Student: A tyrosine beside a phenylalanine on one helix marks this site on a Sphingomonas DUF3175 domain-containing protein. The binder is a nanobody, numbered sequentially like the target.

Target: MAAAHKWSLDVTEHSDALDLEKDVFTRDDPRAIALSLKRSAEHSHRRKGTPFQSAMSMLTFYINRAGEDLPAKQKKVLEKAKEELRAAFGR

Starting nanobody: QVQLVESGGGLVQAGGSLRLSCAASGSGIRILAGGWYRQAPGKQREVVATSFSESRLKYADSVKGRFTISRDNDKNTVDLQMNNLKPEDTADYYCRAIIVDADLTPSEYWGQGTQVTVSS

Here is the predicted structure of the unmutated complex.
Amino acid sequence: MAAAHKWSLDVTEHSDALDLEKDVFTRDDPRAIALSLKRSAEHSHRRKGTPFQSAMSMLTFYINRAGEDLPAKQKKVLEKAKEELRAAFGR
Amino acid sequence: QVQLVESGGGLVQAGGSLRLSCAASGSGIRILAGGWYRQAPGKQREVVATSFSESRLKYADSVKGRFTISRDNDKNTVDLQMNNLKPEDTADYYCRAIIVDADLTPSEYWGQGTQVTVSS
């Protein structure tokens, strides 16, 4: 029996935009931040560098440029996320 | 090339409202963080509101309850709704954003500014 409902045509999205998960830089868990950035970088089709280089660059730049306005607690979480990102990529 | 284009400034009477809009141009970009800043004549630039993420927002004490920052990630906009405006809100308003381009290269951008004048 064929499936009765196929109501959604998933048109191939042709955007090369980065698909960042919601609220990634303000999560409480450094590992969750790192794994989210890893997924986004690995799924991008237009990276100039490796997935690791791109993920680390985004994280580091965010810390440095948004960081003065962030609470000190969140800055510590993001710094620990760098360590978790290295671990997630086997570094 | 990414540019931030501000709009919505102007002259308004005290108690009135304005909506400032900041649109990031460019294909394949993503806003990581955005904010609005202001500078009144003779004063230092100060932060008005910051969107650190889609749901994490911060406001200057002087605008809490009157101003609302919001983002539209589909349109790549950062908007500032300003209600119950006071003469003290008169300033040049600047949009700031941290943006990742299609190559996953992050950069910081500032708009050229839009003037808000609140008359009594």
């Amino acid at each position: 029996m064929a499936a009765a409902h196929k109501w959604s045509l998933d048109v191939t999205e042709h955007s090369d935009a980065l698909d960042l998960e919601k609220d990634v830089f303000t999560r409480d868990d450094p590992r969750a931040i790192a794994l989210s950035l890893k997924r986004s970088a690995e799924h991008s089709h237009r990276r100039k560098g490796t997935p690791f280089q791109s993920a680390m660059s985004m994280l580091t730049f965010y810390i440095n440029r948004a960081g003065e306005d962030l609470p000190a607690k969140q800055k510590k979480v993001l710094e620990k996320a760098k360590e978790e990102l290295r671990a997630a990529f086997g570094r | 090339q990414v540019q931030l284009v501000e709009s919505g400034g102007g002259l308004v009477q005290a108690g009135g409202s304005l909506r400032l809009s900041c649109a990031a141009s460019g294909s394949g970009i993503r806003i990581l963080a955005g904010g609005w800043y202001r500078q009144a004549p003779g004063k230092q630039r100060e932060v008005v509101a910051t969107s650190f993420s889609e749901s994490r927002l911060k406001y200057a004490d002087s605008v809490k309850g009157r101003f609302t920052i919001s983002r539209d990630n589909d349109k790549n906009t950062v908007d500032l709704q300003m209600n119950n405006l006071k003469p003290e809100d008169t300033a040049d308003y600047y949009c700031r954003a941290i943006i990742v381009d299609a190559d996953l290269t992050p950069s910081e951008y500032w708009g050229q500014g839009t003037q808000v004048t609140v008359s009594s």

Tutor: That is target Y62, next to F61, with R65 one turn along. The nanobody's CDR3 lies against this helix, while CDR1 and CDR2 reach neighbouring loops. Every structure and binding effect we discuss is computed, not measured. Each mutant is compared with the reference, the best design so far.

Student: What do the binder substitutions R96K, I98R and D103S do?

Tutor: Predicted binding is greatly reduced, with no reliable pose. In CDR3, R96 hydrogen-bonds to the backbone of target R65, I98 packs against target F61 and R65, and D103 touches target K48. Arginine at 98 might repel R65, but no substitution is isolated.

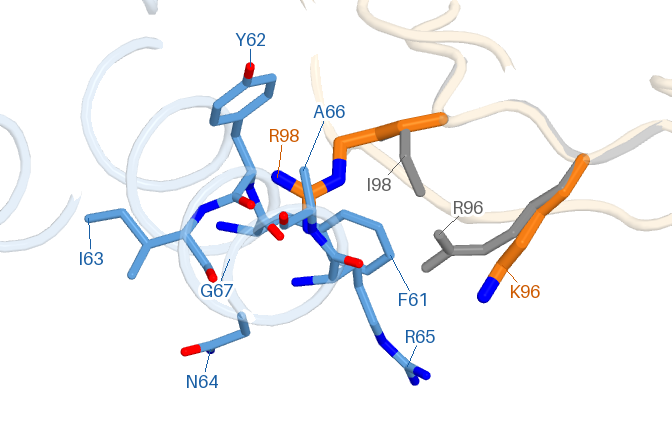
I98R and R96K overlaid on the earlier pose near target F61 and R65, with old side chains gray, new ones orange and target residues blue. In every panel, a dashed line is a polar contact in that particular model; the discussion ignores those that don't recur across predictions.

Student: And R30P with L104Y?

Tutor: Predicted affinity drops sharply, and the pose is uncertain. Proline cannot reproduce the side-chain hydrogen bonding of CDR1's R30, which binds the backbone of target L20. Tyrosine may crowd the niche L104 fills among target L18, A41, S44, R47 and S54.

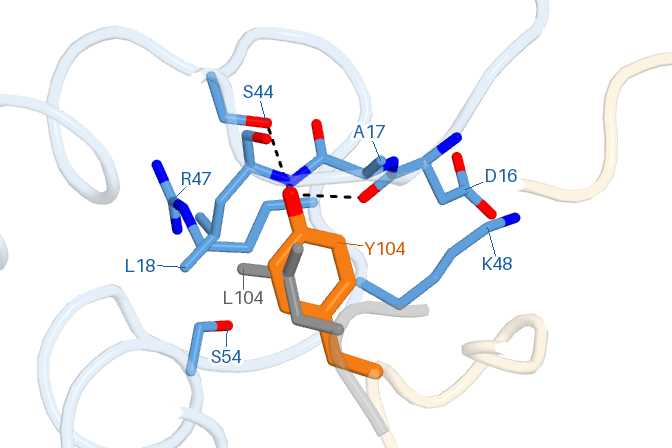
L104Y near target L18, S44 and S54.

Student: What about I98L alone?

Tutor: It is predicted to be advantageous and becomes the reference. Leucine keeps target F61 and R65 and adds A66, although binder E108 loses F61. Branching farther from the backbone probably suits this helix surface.

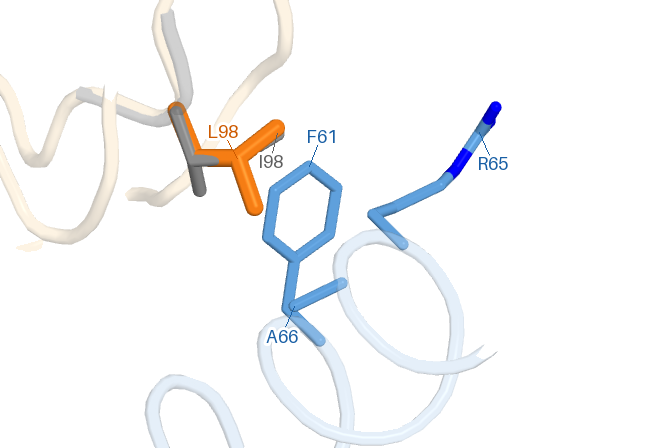
I98L with target F61, R65 and A66.

Student: How do A33V and E54F fare?

Tutor: Predicted binding is improved, and both carry forward. In CDR1, A33 only grazes target Y62, whereas valine packs against Y62 and A66. In CDR2, phenylalanine gives up E54's hydrogen bonds to target D23 but removes a like-charge pairing. Either could explain the gain.

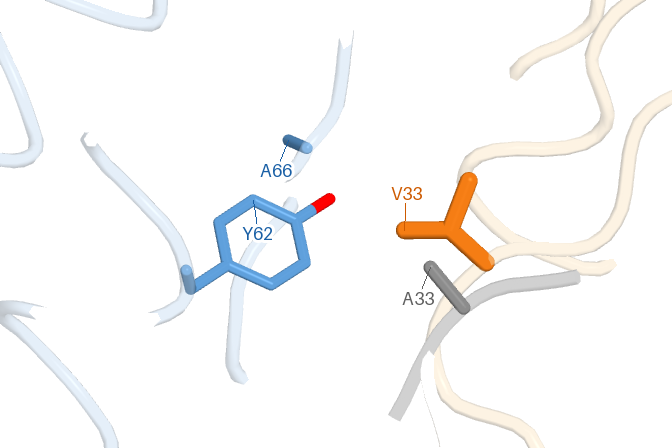
A33V with target Y62 and A66.

Student: What happens with L32H?

Tutor: It is predicted to be severely damaging, leaving no dependable pose. L32 in CDR1 rests against target F25 and Y62, and polar histidine probably suits that aromatic patch poorly.

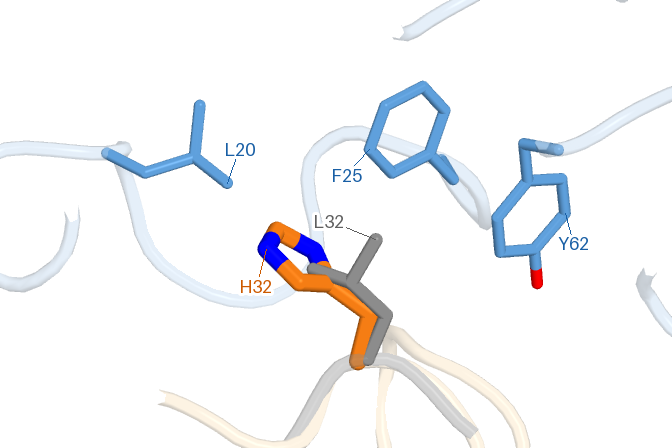
L32H overlaid on the earlier pose near target L20, F25 and Y62.

Student: I29V, L98F and L104I together?

Tutor: This mutant is predicted to bind far more weakly, without a convincing pose. I29 makes little contact, but L98 lies on the target helix and L104 now meets target D16 and M58. All three stay hydrophobic, so shape may matter.

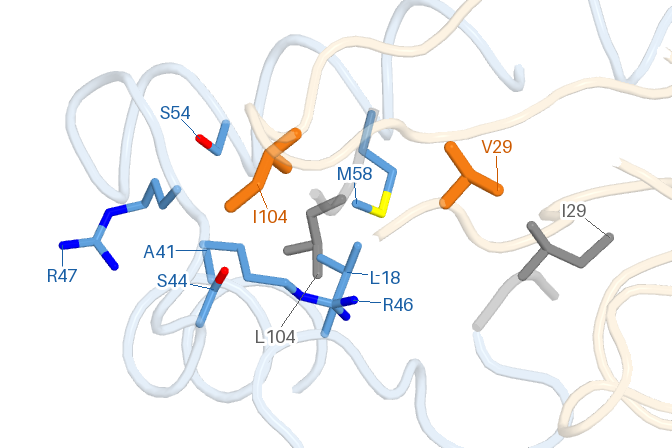
L104I and I29V near target L18, A41 and M58.

Student: And G28D, L98D and V100M?

Tutor: They are predicted to diminish binding greatly, and the pose is unresolved. G28's backbone bonds to target S15, and V100 touches target A17 and L20. Putting a charge where L98 meets target F61 is a plausible cost, though unproven.

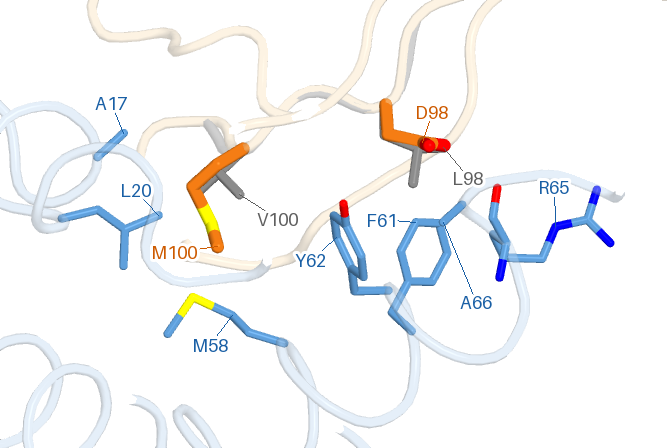
L98D and V100M overlaid on the earlier pose near target L20, F61 and R65.

Student: What of K58Y, L104Y and S107W?

Tutor: Predicted affinity decreases steeply, with no trustworthy pose. K58 bonds to the backbone of target D69, L104 touches target M58, and S107 skims target F61. The three aromatic replacements may be too bulky.

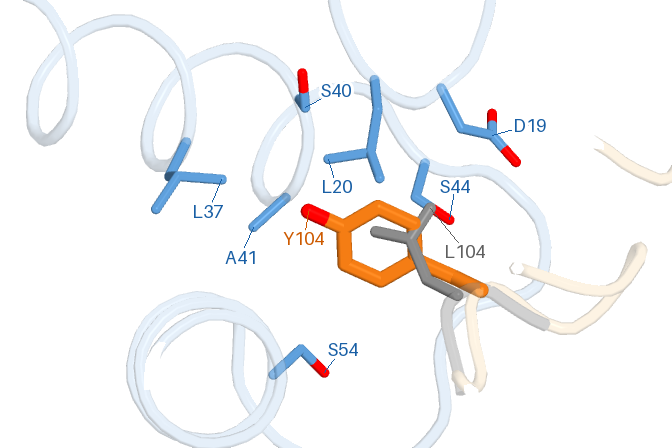
L104Y near target L20, A41 and S54.

Student: How about R30K, S53Y and L104K?

Tutor: Predicted binding is much reduced, and placement is uncertain. R30 bonds to the backbone of target L18 and L20, and little S53 sits against target D23 and T26. Bulk at 53 or charge at 104, beside target M58, could be responsible.

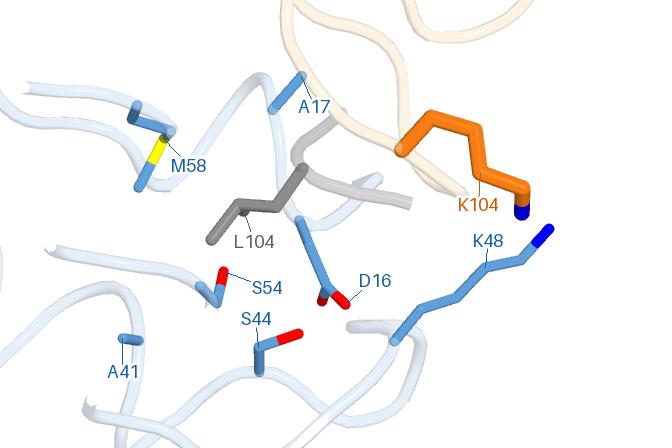
L104K overlaid on the earlier pose near target D16, K48 and M58.

Student: And R30M by itself?

Tutor: It is predicted to be highly damaging, with no settled pose. Methionine's side chain cannot donate arginine's hydrogen bonds to target L18 and L20.

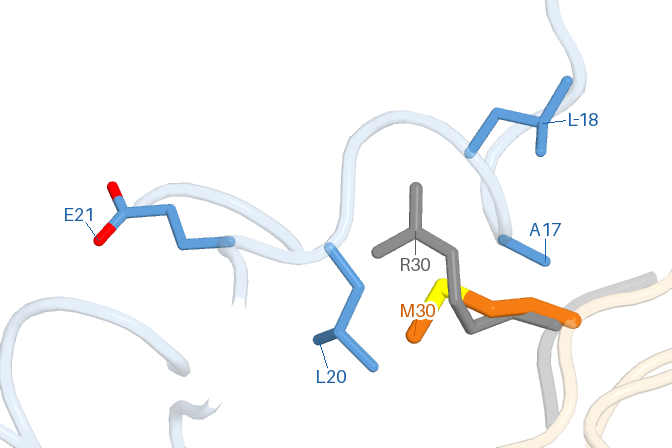
R30M overlaid on the earlier pose near target L18 and L20.

Student: What about R30I, R56I and A102Y?

Tutor: Predicted binding is essentially unchanged, so the reference stays. I30 only brushes target L20. I56 still touches target T26 but loses R56's hydrogen bond there and its salt bridge to target D28, while position 102 trades target S15 for R46. R30's bonds are therefore dispensable here, perhaps through compensation, and the contacts don't explain why methionine fares so differently.

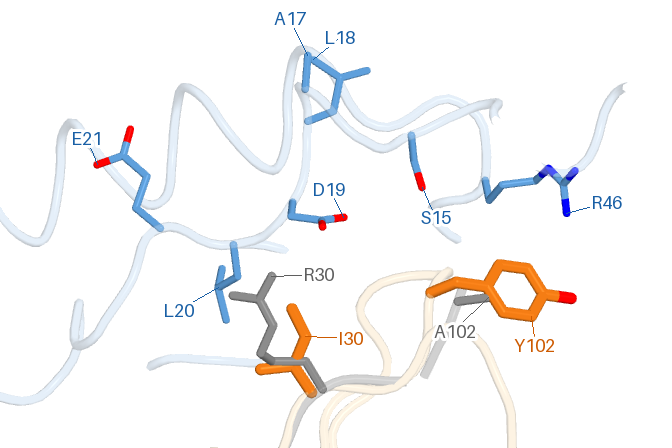
A102Y and R30I near target S15, L20 and R46.

Student: I29Y with R96Q?

Tutor: The pair is predicted to diminish binding sharply, leaving the pose in doubt. Tyrosine enlarges a marginal contact near target L18, and glutamine may be too short for R96's bonds to the backbone of target R65 and A66.

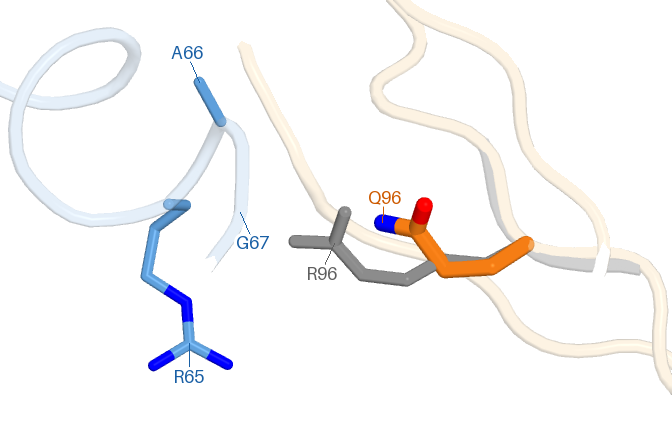
R96Q overlaid on the earlier pose near target R65, A66 and G67.

Student: What does P106N do?

Tutor: Predicted affinity falls a long way, and no reliable pose emerges. P106 in CDR3 packs against target M58 and F61, and asparagine may cover them poorly.

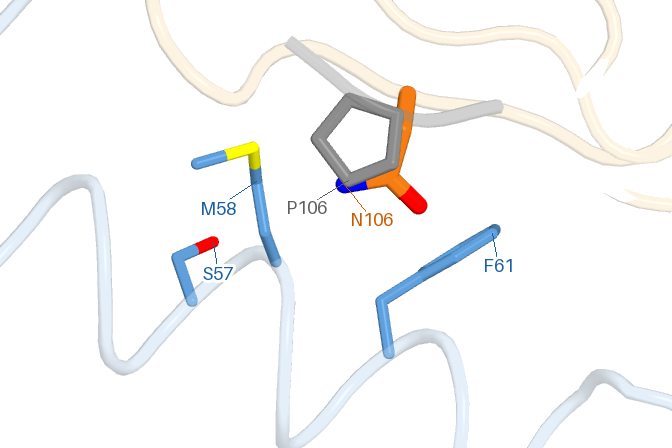
P106N overlaid on the earlier pose near target S57, M58 and F61.

Student: And F54L, R56L and D103A?

Tutor: This mutant is predicted to bind more tightly and becomes the reference. Where F54 hardly meets target D23, L54 makes a backbone hydrogen bond. L56 keeps target T26 and adds P71, while A103 still touches target K48. Salt bridges to target D28, R46 and K48 disappear, so improved packing may outweigh them, though the credit cannot be divided.

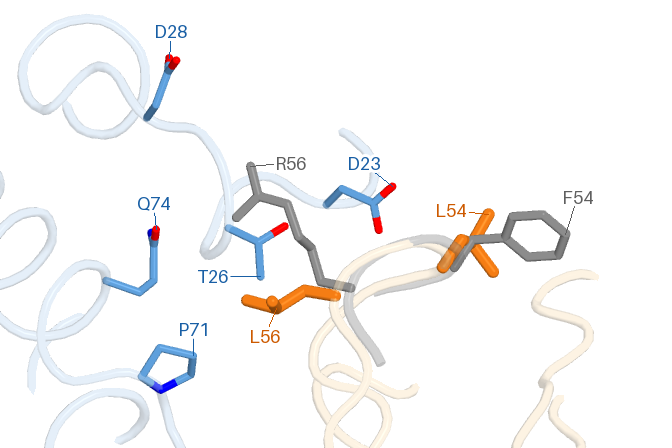
R56L and F54L near target D23, T26 and P71.

Student: How do V33T and R96Q fare?

Tutor: Predicted binding is greatly reduced. T33 keeps target Y62 but loses A66, and Q96 makes no lasting contact in place of the bonds to target R65 and A66. Both losses fall at the helix's end, and either may matter.

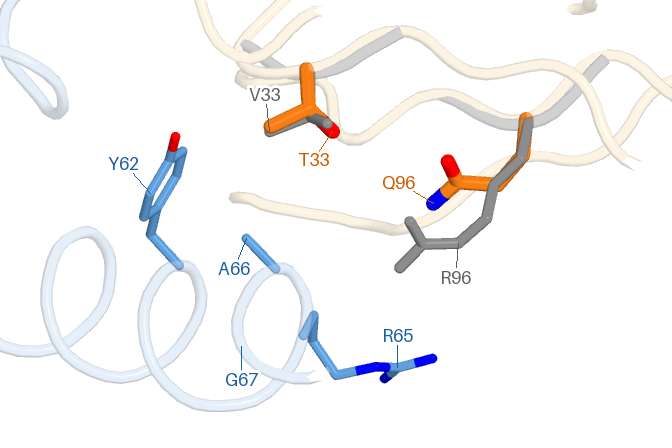
V33T and R96Q near target Y62, R65 and A66.

Student: What about S53W, L104M and P106K?

Tutor: They are predicted to be very damaging, with no credible pose. S53 hydrogen-bonds to target T26, where tryptophan may not fit. The other two alter packing against target M58, so the cause is ambiguous.

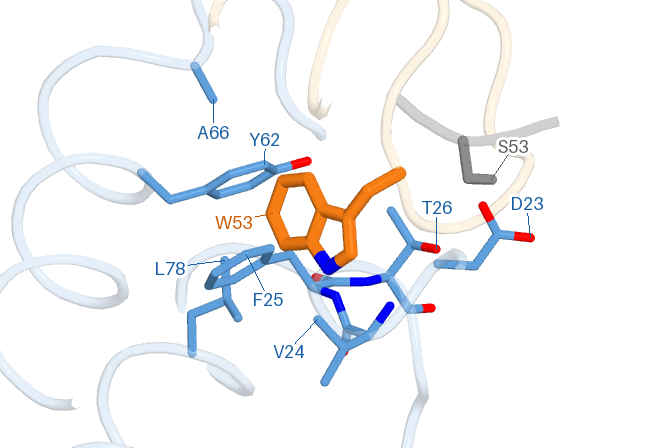
S53W overlaid on the earlier pose near target D23, F25 and T26.

Student: And G28D, T105V and P106E?

Tutor: They are predicted to be tolerated, with no clear gain, and are not kept. Binder D28 gains a salt bridge to target R46, while V105 loses a faint touch on target K48. E106 retains target M58 and F61 and bonds to the Y62 backbone. Proline is thus replaceable here, perhaps because glutamate, longer than asparagine, preserves the packing.

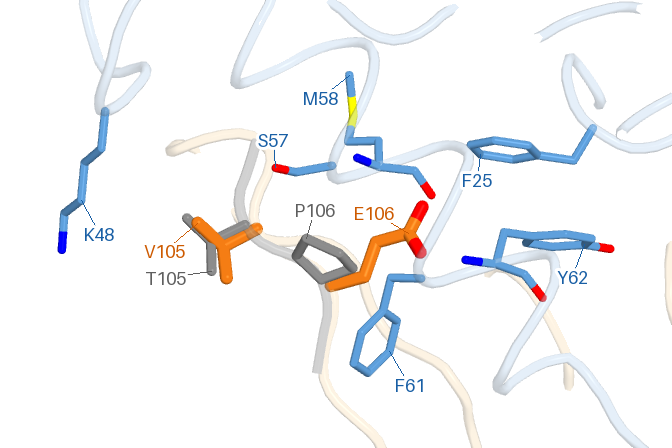
P106E and T105V near target K48, M58, F61 and Y62.

Student: I29L with R96A?

Tutor: Predicted affinity decreases substantially. L29 loses only a slight touch on target L18, but A96 forfeits the bonds to target R65 and A66, and binder V33 slips off A66. Every mutant replacing R96 fares badly, which suggests it anchors the helix end, although it never changes alone.

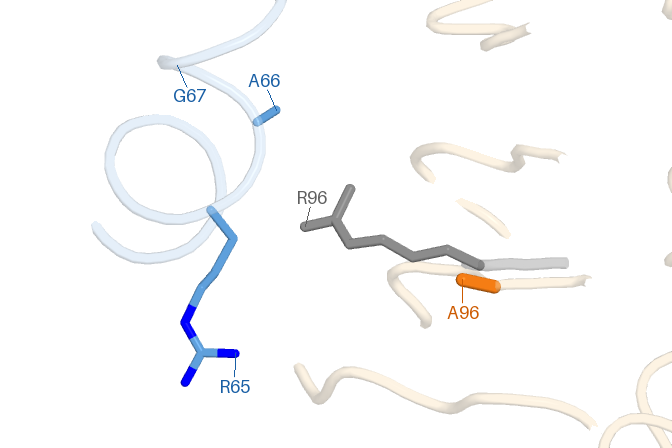
R96A near target R65, A66 and G67.

Student: Which design is best overall?

Tutor: The one carrying A33V, E54L, R56L, I98L and D103A. It is predicted to bind far more tightly than the start, with a confidently modelled interface.

Final nanobody: QVQLVESGGGLVQAGGSLRLSCAASGSGIRILVGGWYRQAPGKQREVVATSFSLSLLKYADSVKGRFTISRDNDKNTVDLQMNNLKPEDTADYYCRALIVDAALTPSEYWGQGTQVTVSS

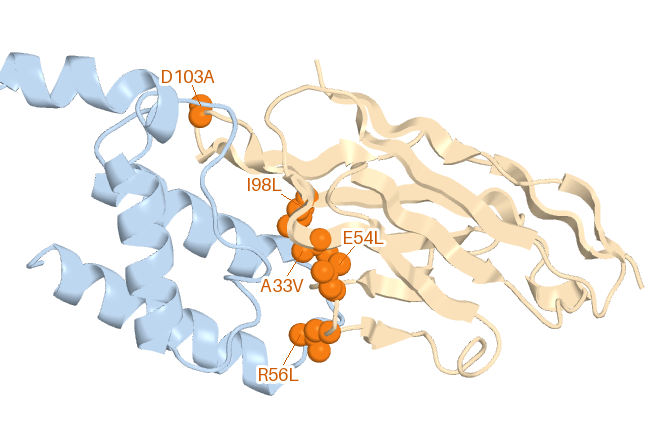
The final complex, with target pale blue, binder pale orange and side chains differing from the start as orange spheres.

Student: So what does this target want?

Tutor: The predictions favor moderate-sized hydrophobic side chains on its helical face: binder L32 against target F25 and Y62, V33 against Y62 and A66, L98 against F61 and R65, and L104 against A41 and M58. Binder F52 covers target A66 through P71, and position 106 should keep its packing on M58 and F61.

They also favor binder R96 bonding to the helix-end backbone despite target R65's like charge, and a small S53 between leucines at 54 and 56 along the target's D23 to T26 loop. R30 is the safer choice, though replaceable in one combination, and salt bridges from 56 and 103 appear expendable.

They disfavor L32H, R30M and P106N individually. On evidence from combinations only, they also argue against replacing R96 or L104, charge or an aromatic ring at 98, and bulk at 53.